Editing an antibody Fv against a bacterial nucleotidyltransferase family protein

The surface covered by this antibody lay across several parts of its target, a bacterial nucleotidyltransferase family protein. The heavy chain (HC) faced a strand and neighbouring helices rich in charged side chains, while the light chain (LC) lay over the N-terminal helix and the largely nonpolar C-terminal tail. Every structure and binding effect described here was predicted by computation, not measured.

Target sequence: MKKDIDQILKTLQNLIPTLKEKYEISSIEVFRSYVNNLQKKNSDLDLLVTFKRTPGLLKYIKLENFLSDSLGIKVDLVMKNSIKPRFRESILSNTIPV

Starting antibody: VH: EVQLQESGPSLVKPSQTLSLTCSVTGDSVTDNRWSWIRKFPGNKLEYMGYIDEIGYTYYHPSLKSRISITRDTSKNQYYLQLNSVTTEDTATYYCASQLEAVWGAGTTVTVSS VL: DIVLTQSPATLSVTPGDSVSLSCRASQSIDNLLHWYQQKSHESPRLLIKYASIRESGIPSRFSGSGSGTDFTLSINSVETEDFGMYFCQQLYNGRRTFGGGTKLEIK

Predicted complex (target, then binder):
């Protein structure tokens, strides 16, 4: 099932309490490429995240899998602070905060 | 519960710099996107800009030459600086959290000679 | 610039009426529109996110709809505490413009 942005945002909004409490997320954003139907078929959902404390690798993978399962779409989870400075404006202008 | 409170002068003379502080409680200033918004006489709202979790700033193009938004993590505060003010900068200034879900009470600034 | 046009400018109603407030964008903004309420002497309050998602704590009588250029905030059975200003805001580009507002007032 191809999910539209409204369904993704509603699901993410409902997950926010769990994400903040269990996974210590500060913020989560959706890459705008999911706003239209121009992404590749089988495209991952790219989510941009910040944490209160950076998790270890296992917890990070568990979070990515939890989001994929909850949304029914393969999630590619990207930490916001890993974006190289020269790409920040172009990337951050193409995200939707939840 | 996140709470925001603006502070600063209520009167500023033309050509001076307006400096406002937003004190944040209930959240860290590095864990959200923090905005400045102003309301002119006549109920017109203008989004001024924001500072985000990683220190990235966005400024409204009409203000870009005059505006600066900064933060101090040790005080859990963020700031608005608006240079070269005129009487047209008279407004109520608000700080607000991500997606403007929580707003401060606002502080009225009059620019007058 | 993306211009948001709110109509009507003023809407006079009796408590209990159901109303719809319009916000129209000068170009498509997908669903990237928020609705705010501002009562007299209060700070603005976010009501609806992304055209249709009610903010936590907002009464169910408020709902939003629309996509592209035409957006509607609906209030089912207006209560006395609902009178005040209503603003839409677009988040499609970094300018984050607001509409001019609709005043909901008692008839």
């Amino acid at each position: 099932m191809k999910k539209d942005i409204d369904q993704i945002l509603k699901t993410l909004q409902n997950l926010i309490p769990t994400l903040k409490e269990k996974y210590e997320i500060s913020s989560i954003e959706v890459f705008r490429s999911y706003v239209n139907n121009l992404q590749k078929k089988n495209s991952d959902l790219d989510l941009l995240v910040t944490f209160k404390r950076t998790p270890g690798l296992l917890k990070y993978i568990k979070l990515e899998n939890f989001l994929s399962d909850s949304l029914g779409i393969k999630v590619d989870l990207v930490m916001k602070n890993s974006i190289k400075p020269r790409f920040r404006e172009s990337i951050l202008s193409n995200t939707i905060p939840v | 519960e996140v709470q925001l409170q603006e502070s600063g002068p209520s009167l500023v003379k033309p050509s001076q710099t307006l400096s406002l502080t937003c004190s944040v409680t209930g959240d860290s200033v590095t864990d959200n996107r923090w905005s400045w918004i102003r309301k002119f006489p006549g109920n017109k709202l203008e989004y001024m800009g924001y500072i985000d979790e990683i220190g990235y700033t966005y400024y409204h193009p009409s203000l870009k030459s005059r505006i600066s938004i900064t933060r101090d993590t040790s005080k859990n505060q963020y700031y608005l600086q608006l240079n070269s003010v005129t009487t047209e900068d008279t407004a109520t200034y608000y700080c607000a959290s991500q997606l403007e879900a929580v707003w401060g009470a606002g502080t009225t600034v009059t620019v007058s000679s | 610039d993306i211009v948001l046009t709110q109509s009507p400018a003023t809407l006079s109603v009796t408590p209990g009426d159901s109303v719809s407030l319009s916000c129209r964008a000068s170009q498509s903004i997908d669903n990237l529109l928020h609705w705010y309420q501002q009562k007299s002497h209060e700070s603005p309050r976010l009501l609806i996110k992304y055209a249709s998602i009610r903010e936590s704590g907002i009464p169910s009588r408020f709902s939003g709809s629309g996509s592209g250029t035409d957006f509607t905030l609906s209030i089912n059975s207006v209560e006395t505490e609902d009178f005040g200003m209503y603003f839409c805001q677009q988040l499609y580009n970094g300018r984050r413009t607001f509409g001019g507002g609709t005043k909901l007032e008692i008839k």

Numbering is sequential along each chain, and antibody residues are labelled HC or LC. In the starting model, HC Asp27 and HC Asp31 formed salt bridges with target Lys52, HC Asp52 and HC Glu53 with target Lys80, and HC Arg33 with target Glu29. Each mutant was made from the working design, the best so far, and compared with it.

1. With HC Asp27→Ser + HC Tyr56→Asp + LC Leu32→Glu + LC Tyr50→Ala, predicted binding was far weaker. The mutant could not be placed reliably on the target, so only the old contacts offered clues. HC Asp27 had paired with target Lys52, HC Tyr56 had rested on target Glu89 and Leu92, and LC Leu32 had covered target Ile96. LC Tyr50 had lain against target Leu9 and Ile96 and hydrogen-bonded to the backbone of Pro97. Removing two rings and putting acids beside nonpolar groups was probably costly, although no single edit could be blamed. All four were discarded.

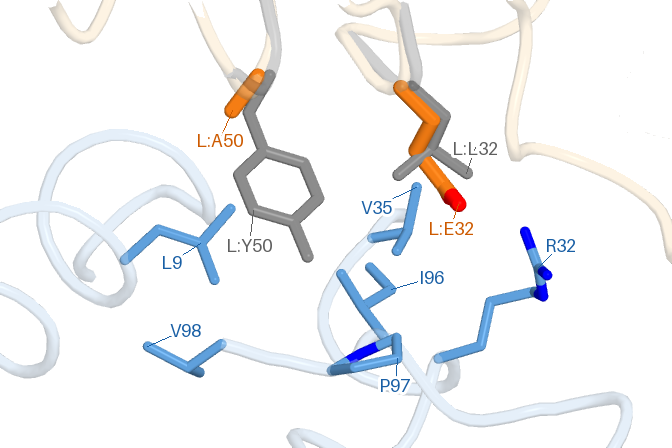
LC Leu32→Glu and LC Tyr50→Ala are laid onto the earlier pose near target Leu9, Ile96 and Pro97, with old side chains gray, new ones orange and target residues blue. Each close-up shows one of several predicted models, with close polar atoms joined by dashes; only those that persist from model to model count as bonds in the text.

2. HC Asp52→Tyr + HC Tyr56→Ser + LC Tyr50→Gln + LC Ile53→Pro was predicted to destabilize the complex severely. Again no trustworthy binding arrangement emerged. The same two tyrosines were gone, along with the acid that let HC Asp52 pair with target Lys80. Proline, which also restricts the backbone, replaced an isoleucine that had leaned on target Leu9 and Lys10. Any of these changes could have contributed, and the starting antibody remained the working design.

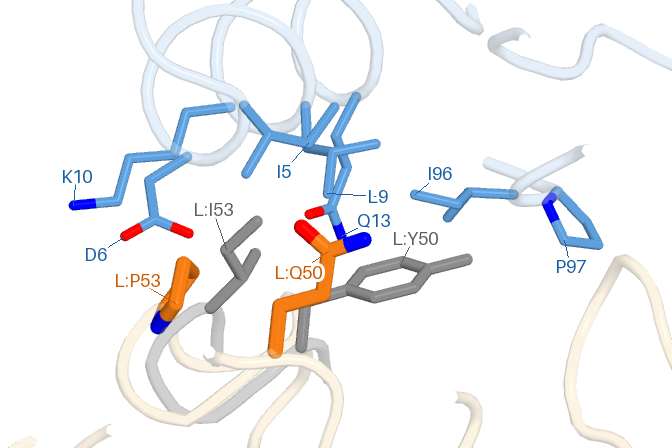
LC Tyr50→Gln and LC Ile53→Pro are superimposed on the earlier pose beside target Leu9, Lys10, Ile96 and Pro97.

3. The modelled interface improved with HC Tyr58→Leu + LC Asn31→Ser. LC Asn31 had only grazed target Ile5, Asp6 and Leu9 on the N-terminal helix, whereas the shorter serine hydrogen-bonded to Asp6, a carboxylate well suited to a hydroxyl donor. Neither residue at HC position 58 made a lasting contact. The new bond was a plausible source of the gain, but the edits were not separated. Both entered the working design.

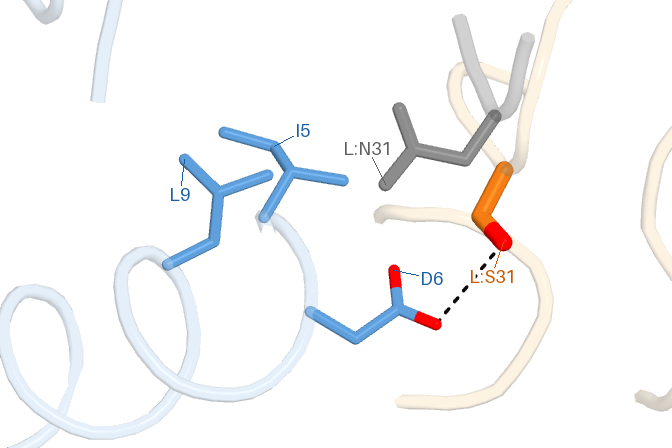
LC Asn31→Ser is shown with target Ile5, Asp6 and Leu9.

4. The single edit HC Glu53→Tyr was predicted to bind worse. The glutamate had formed a salt bridge with target Lys80, hydrogen-bonded to target Ser27 and touched target Thr50. Tyrosine instead lay on target Ser26 and Ser27 and bonded to the Ser26 backbone. Elsewhere, HC Asp31 lost its bond to that serine, and HC Lys64 gained a salt bridge with target Glu89. The glutamate's interactions apparently outweighed the drawback of sitting near another acid, target Glu29, so it was retained.

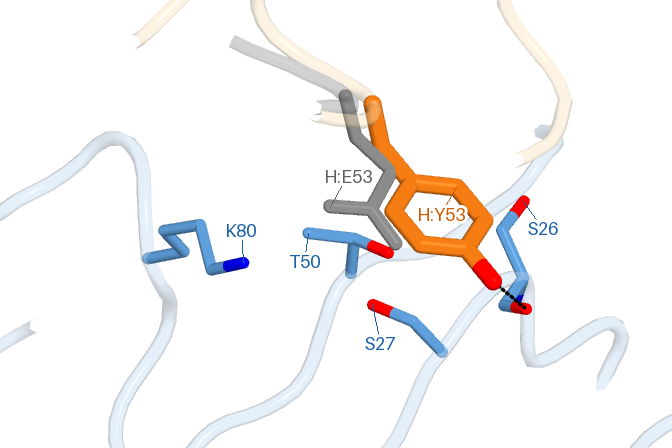
HC Glu53→Tyr appears among target Ser26, Ser27, Thr50 and Lys80.

5. LC Ile53→Leu + LC Leu91→Ala left predicted binding about the same. At LC position 53, the contact moved along the helix from target Lys10 to Gln13, while alanine at LC position 91 gave up a marginal touch on target Arg32. Trading one nonpolar contact for another and losing a faint one seemed to matter little. Neither edit was kept.

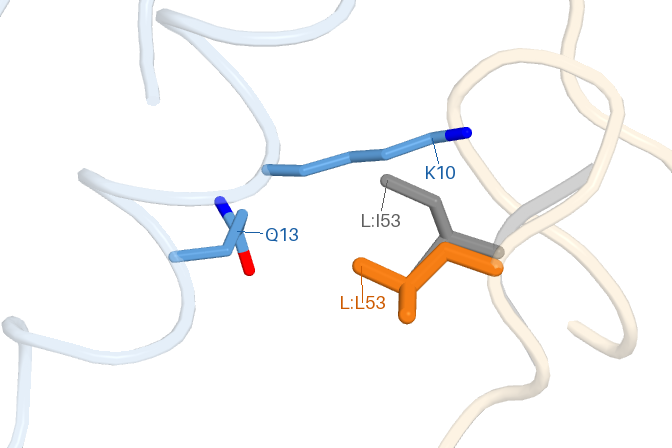
LC Ile53→Leu is drawn next to target Lys10 and Gln13.

6. For LC Asp30→Ser, the predicted effect was positive. The aspartate had made no stable contact, and serine only brushed target Ile5 and Asp6, so the benefit may have come from removing a negative charge near Asp6. Other contacts also shifted: the LC Ser31 backbone bonded to target Asp6, HC Tyr56 bonded to target Glu89, and HC Leu58 settled on target Ser93. Hydrogen bonds from HC Asp31 to target Ser26 and from the LC Tyr92 backbone to target Arg32 disappeared. This mutant became the working design.

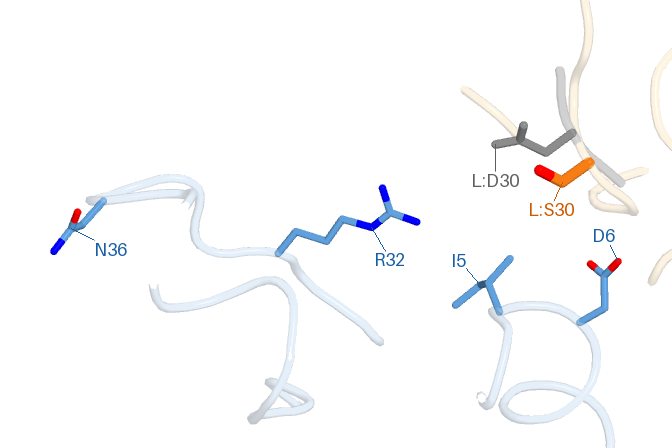
LC Asp30→Ser is shown with target Ile5, Asp6, Arg32 and Asn36.

7. HC Asp31→Leu made no appreciable difference to the modelled interface. Leucine gave up the salt bridge with target Lys52 but lay against that residue, whose side chain has a long hydrocarbon stem, and its backbone bonded to target Ser26. LC Tyr50 also picked up target Val98. These contacts may have offset the loss, or the bridge may have been worth little. The aspartate stayed.

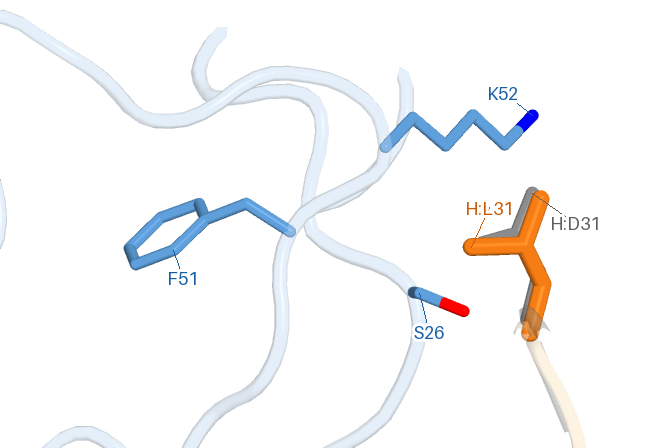
HC Asp31→Leu is pictured beside target Ser26, Phe51 and Lys52.

8. With HC Asp31→Asn, predicted binding was essentially unchanged. The amide kept the shape of aspartate without its charge and made only glancing contact with target Ser26 and Lys52. Since little replaced the salt bridge this time, it was probably dispensable, perhaps because HC Asp27 could serve the same lysine. The working design was left as it was.

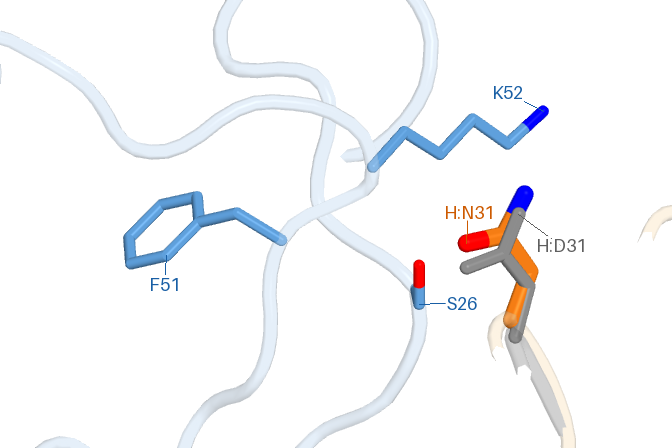
HC Asp31→Asn is viewed with target Ser26, Phe51 and Lys52.

9. The predicted effect of HC Leu58→Asn was neutral. Leucine had rested on target Ser93, which asparagine scarcely reached. A small polar residue offers little nonpolar surface to bury, which may explain why loosening the contact cost nothing evident. Leucine was retained.

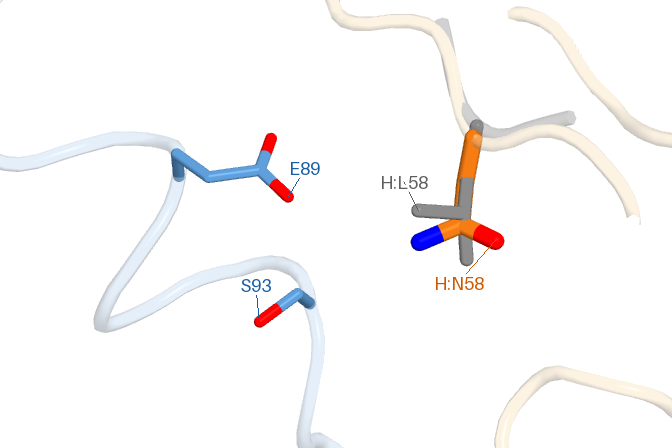
HC Leu58→Asn is shown near target Glu89 and Ser93.

10. Under HC Asp52→Asn + HC Leu58→Thr + HC Leu99→Ile + LC Tyr50→Lys, the modelled interface deteriorated sharply. No dependable pose was found. HC Asp52 had paired with target Lys80, HC Leu58 had touched target Ser93, and HC Leu99 had covered target Pro97 and Val98. LC Tyr50 had contacted target Leu9 and Gln13 and bonded to the Pro97 backbone. Neutralizing the acid and exchanging a ring for a flexible cation were the likeliest causes, though even isoleucine, branched closer to the backbone than leucine, might have fitted the tail poorly. None of the edits was adopted.

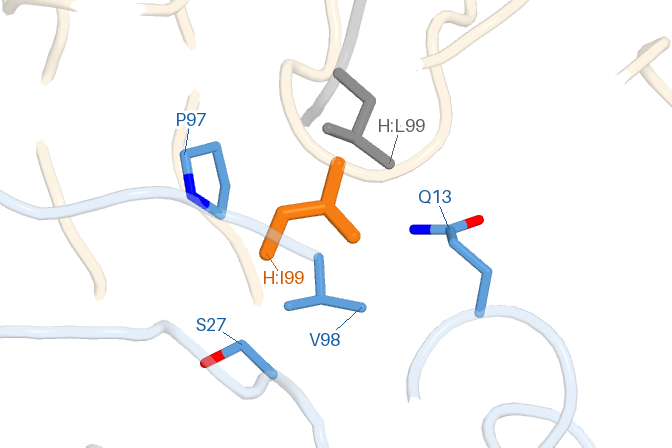
HC Leu99→Ile is placed on the earlier pose with target Gln13, Ser27, Pro97 and Val98.

11. HC Tyr50→Phe + LC Ser30→Asn + LC Ser31→Val + LC Leu32→Val was predicted to bind better. LC Asn30 reached further than serine, lying against target Ile5 and hydrogen-bonding to target Asn37. LC Val31 lost the hydroxyl bond to target Asp6 but kept the backbone bond and fitted against both Asp6 and Lys10. LC Val32 held target Ile96 while releasing Leu9, and HC Phe50 lost a faint touch on target Leu92. In addition, LC Leu91 met target Pro97 and LC Tyr92 bonded to the backbone of target Val35. A closer overall fit of the LC seemed likely, although no edit could be credited alone. All four were carried forward.

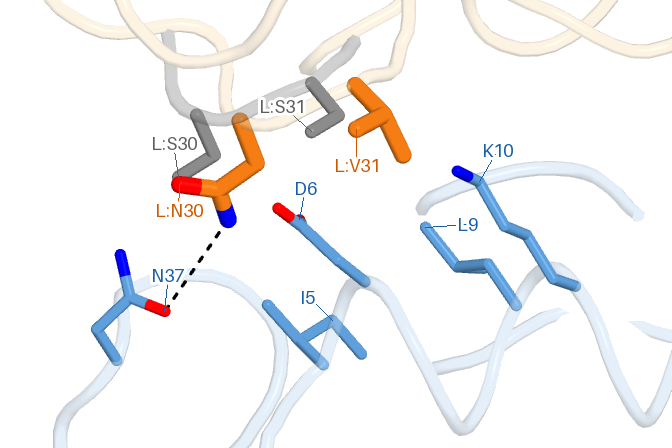
LC Ser31→Val and LC Ser30→Asn are drawn with target Ile5, Asp6, Lys10 and Asn37.

12. Predicted binding was weaker for HC Tyr56→Trp + LC Tyr50→Leu. Tryptophan kept contact with target Arg88 and Leu92 and added Lys80 and Ile83, but lost the tyrosine's hydrogen bond to Glu89. Leucine touched target Leu9 and Gln13 but left Val98 and had no hydroxyl for the Pro97 backbone. Among other shifts, HC Glu53 left target Thr50 and HC Ile54 left target Arg88. The new nonpolar contacts apparently could not replace rings that both packed and hydrogen-bonded, and the two tyrosines stayed.

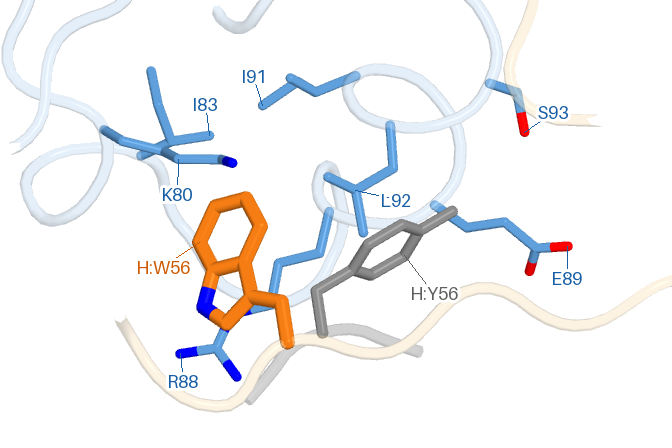
HC Tyr56→Trp is shown among target Lys80, Ile83, Arg88, Glu89 and Leu92.

13. LC Asn30→Leu was predicted to bind about equally well. Leucine preserved the contact with target Ile5 but could not hydrogen-bond to target Asn37. That bond therefore seemed optional, and the position appeared to accept polar or nonpolar side chains without a charge. Asparagine remained in the working design.

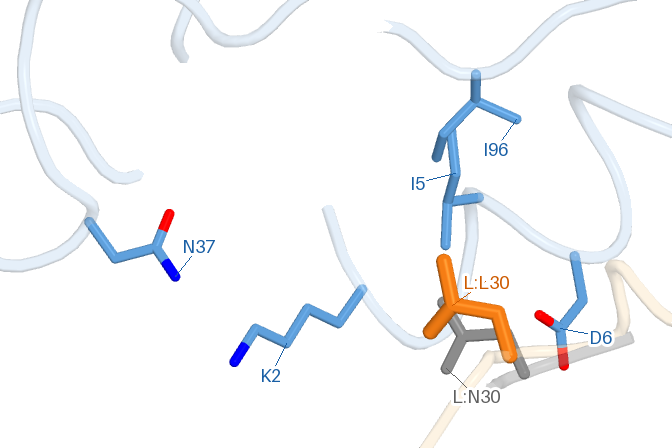
LC Asn30→Leu appears with target Ile5, Asp6 and Asn37.

14. The predicted effect of LC Val31→Trp + LC Tyr50→Asn + LC Leu91→Met + LC Gly94→Val was strongly negative. Tryptophan lay on target Ile5, Leu9 and Ile96, giving up valine's hold on Asp6 and Lys10. LC Asn50 touched only target Leu9, without the bond to the Pro97 backbone. LC Met91 lost target Pro97, and LC Val94 lost glycine's slight contact with target Ser93 and Thr95. LC Asn30 also came away from the target, and HC Leu99 left target Val98. The bulky indole may have displaced the LC just as the tyrosine's support was removed. The mutant was set aside.

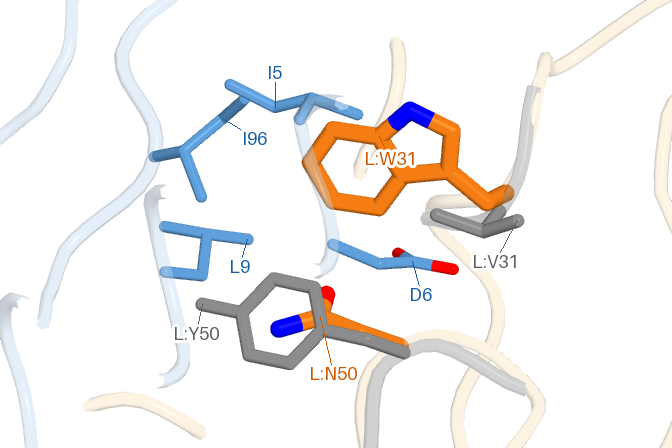
LC Val31→Trp and LC Tyr50→Asn are shown by target Ile5, Asp6, Leu9 and Ile96, with the old antibody laid onto the new pose.

15. HC Tyr56→Ser + LC Asn30→Ser + LC Val31→His + LC Ser52→Glu was predicted to destabilize the complex. HC Ser56 hardly reached target Arg88 and Leu92 and lost the bond to Glu89. LC Ser30 bonded to target Asp6 in place of contacts with Ile5 and Asn37, while LC His31 lay along the helix without valine's backbone bond to Asp6. LC Glu52 turned a hydrogen bond with target Lys10 into a salt bridge, and HC Lys64 paired with target Glu89. These ion pairs apparently did not make up for the losses, of which the tyrosine was perhaps the largest. The edits were dropped.

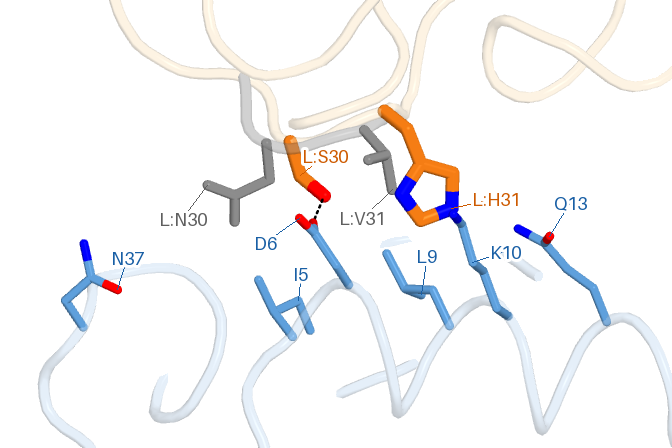
LC Val31→His and LC Asn30→Ser are pictured with target Ile5, Asp6, Leu9, Lys10 and Asn37.

Mutant 11 was the best design overall, with a confidently modelled interface and far stronger predicted binding than the starting antibody. Its net changes were HC Tyr50→Phe + HC Tyr58→Leu + LC Asp30→Asn + LC Asn31→Val + LC Leu32→Val.

Final antibody: VH: EVQLQESGPSLVKPSQTLSLTCSVTGDSVTDNRWSWIRKFPGNKLEYMGFIDEIGYTLYHPSLKSRISITRDTSKNQYYLQLNSVTTEDTATYYCASQLEAVWGAGTTVTVSS VL: DIVLTQSPATLSVTPGDSVSLSCRASQSINVVLHWYQQKSHESPRLLIKYASIRESGIPSRFSGSGSGTDFTLSINSVETEDFGMYFCQQLYNGRRTFGGGTKLEIK

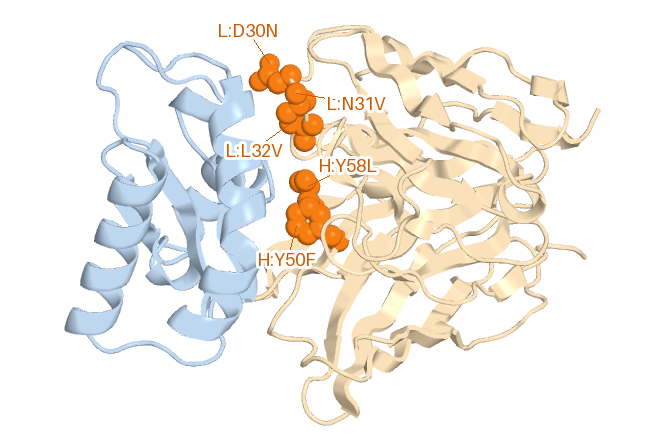
The whole final complex shows the target in pale blue, the antibody in pale orange and the side chains that differ from the start as orange spheres.

For this target, the predictions favored acids facing target Lys80: glutamate at HC position 53, supported by a single edit, and probably aspartate at HC position 52. They also favored HC Tyr56 against target Arg88, Glu89 and Leu92, and LC Tyr50 against the tail at target Pro97 and Val98. Every mutant that lost either tyrosine was predicted to bind worse, although neither was changed alone. Nonpolar HC Leu99, LC Val32 and LC Leu91 completed the cover over the tail.

Along the target's N-terminal helix, the predictions favored an uncharged residue at LC position 30 and, more tentatively, a compact one such as valine at LC position 31, with its backbone bonded to target Asp6. HC positions 31 and 58 tolerated both leucine and asparagine. The changes to avoid, on this computed evidence, were an acid at LC position 30, large rings at LC position 31, and the loss of the two contact tyrosines or the acids around target Lys80.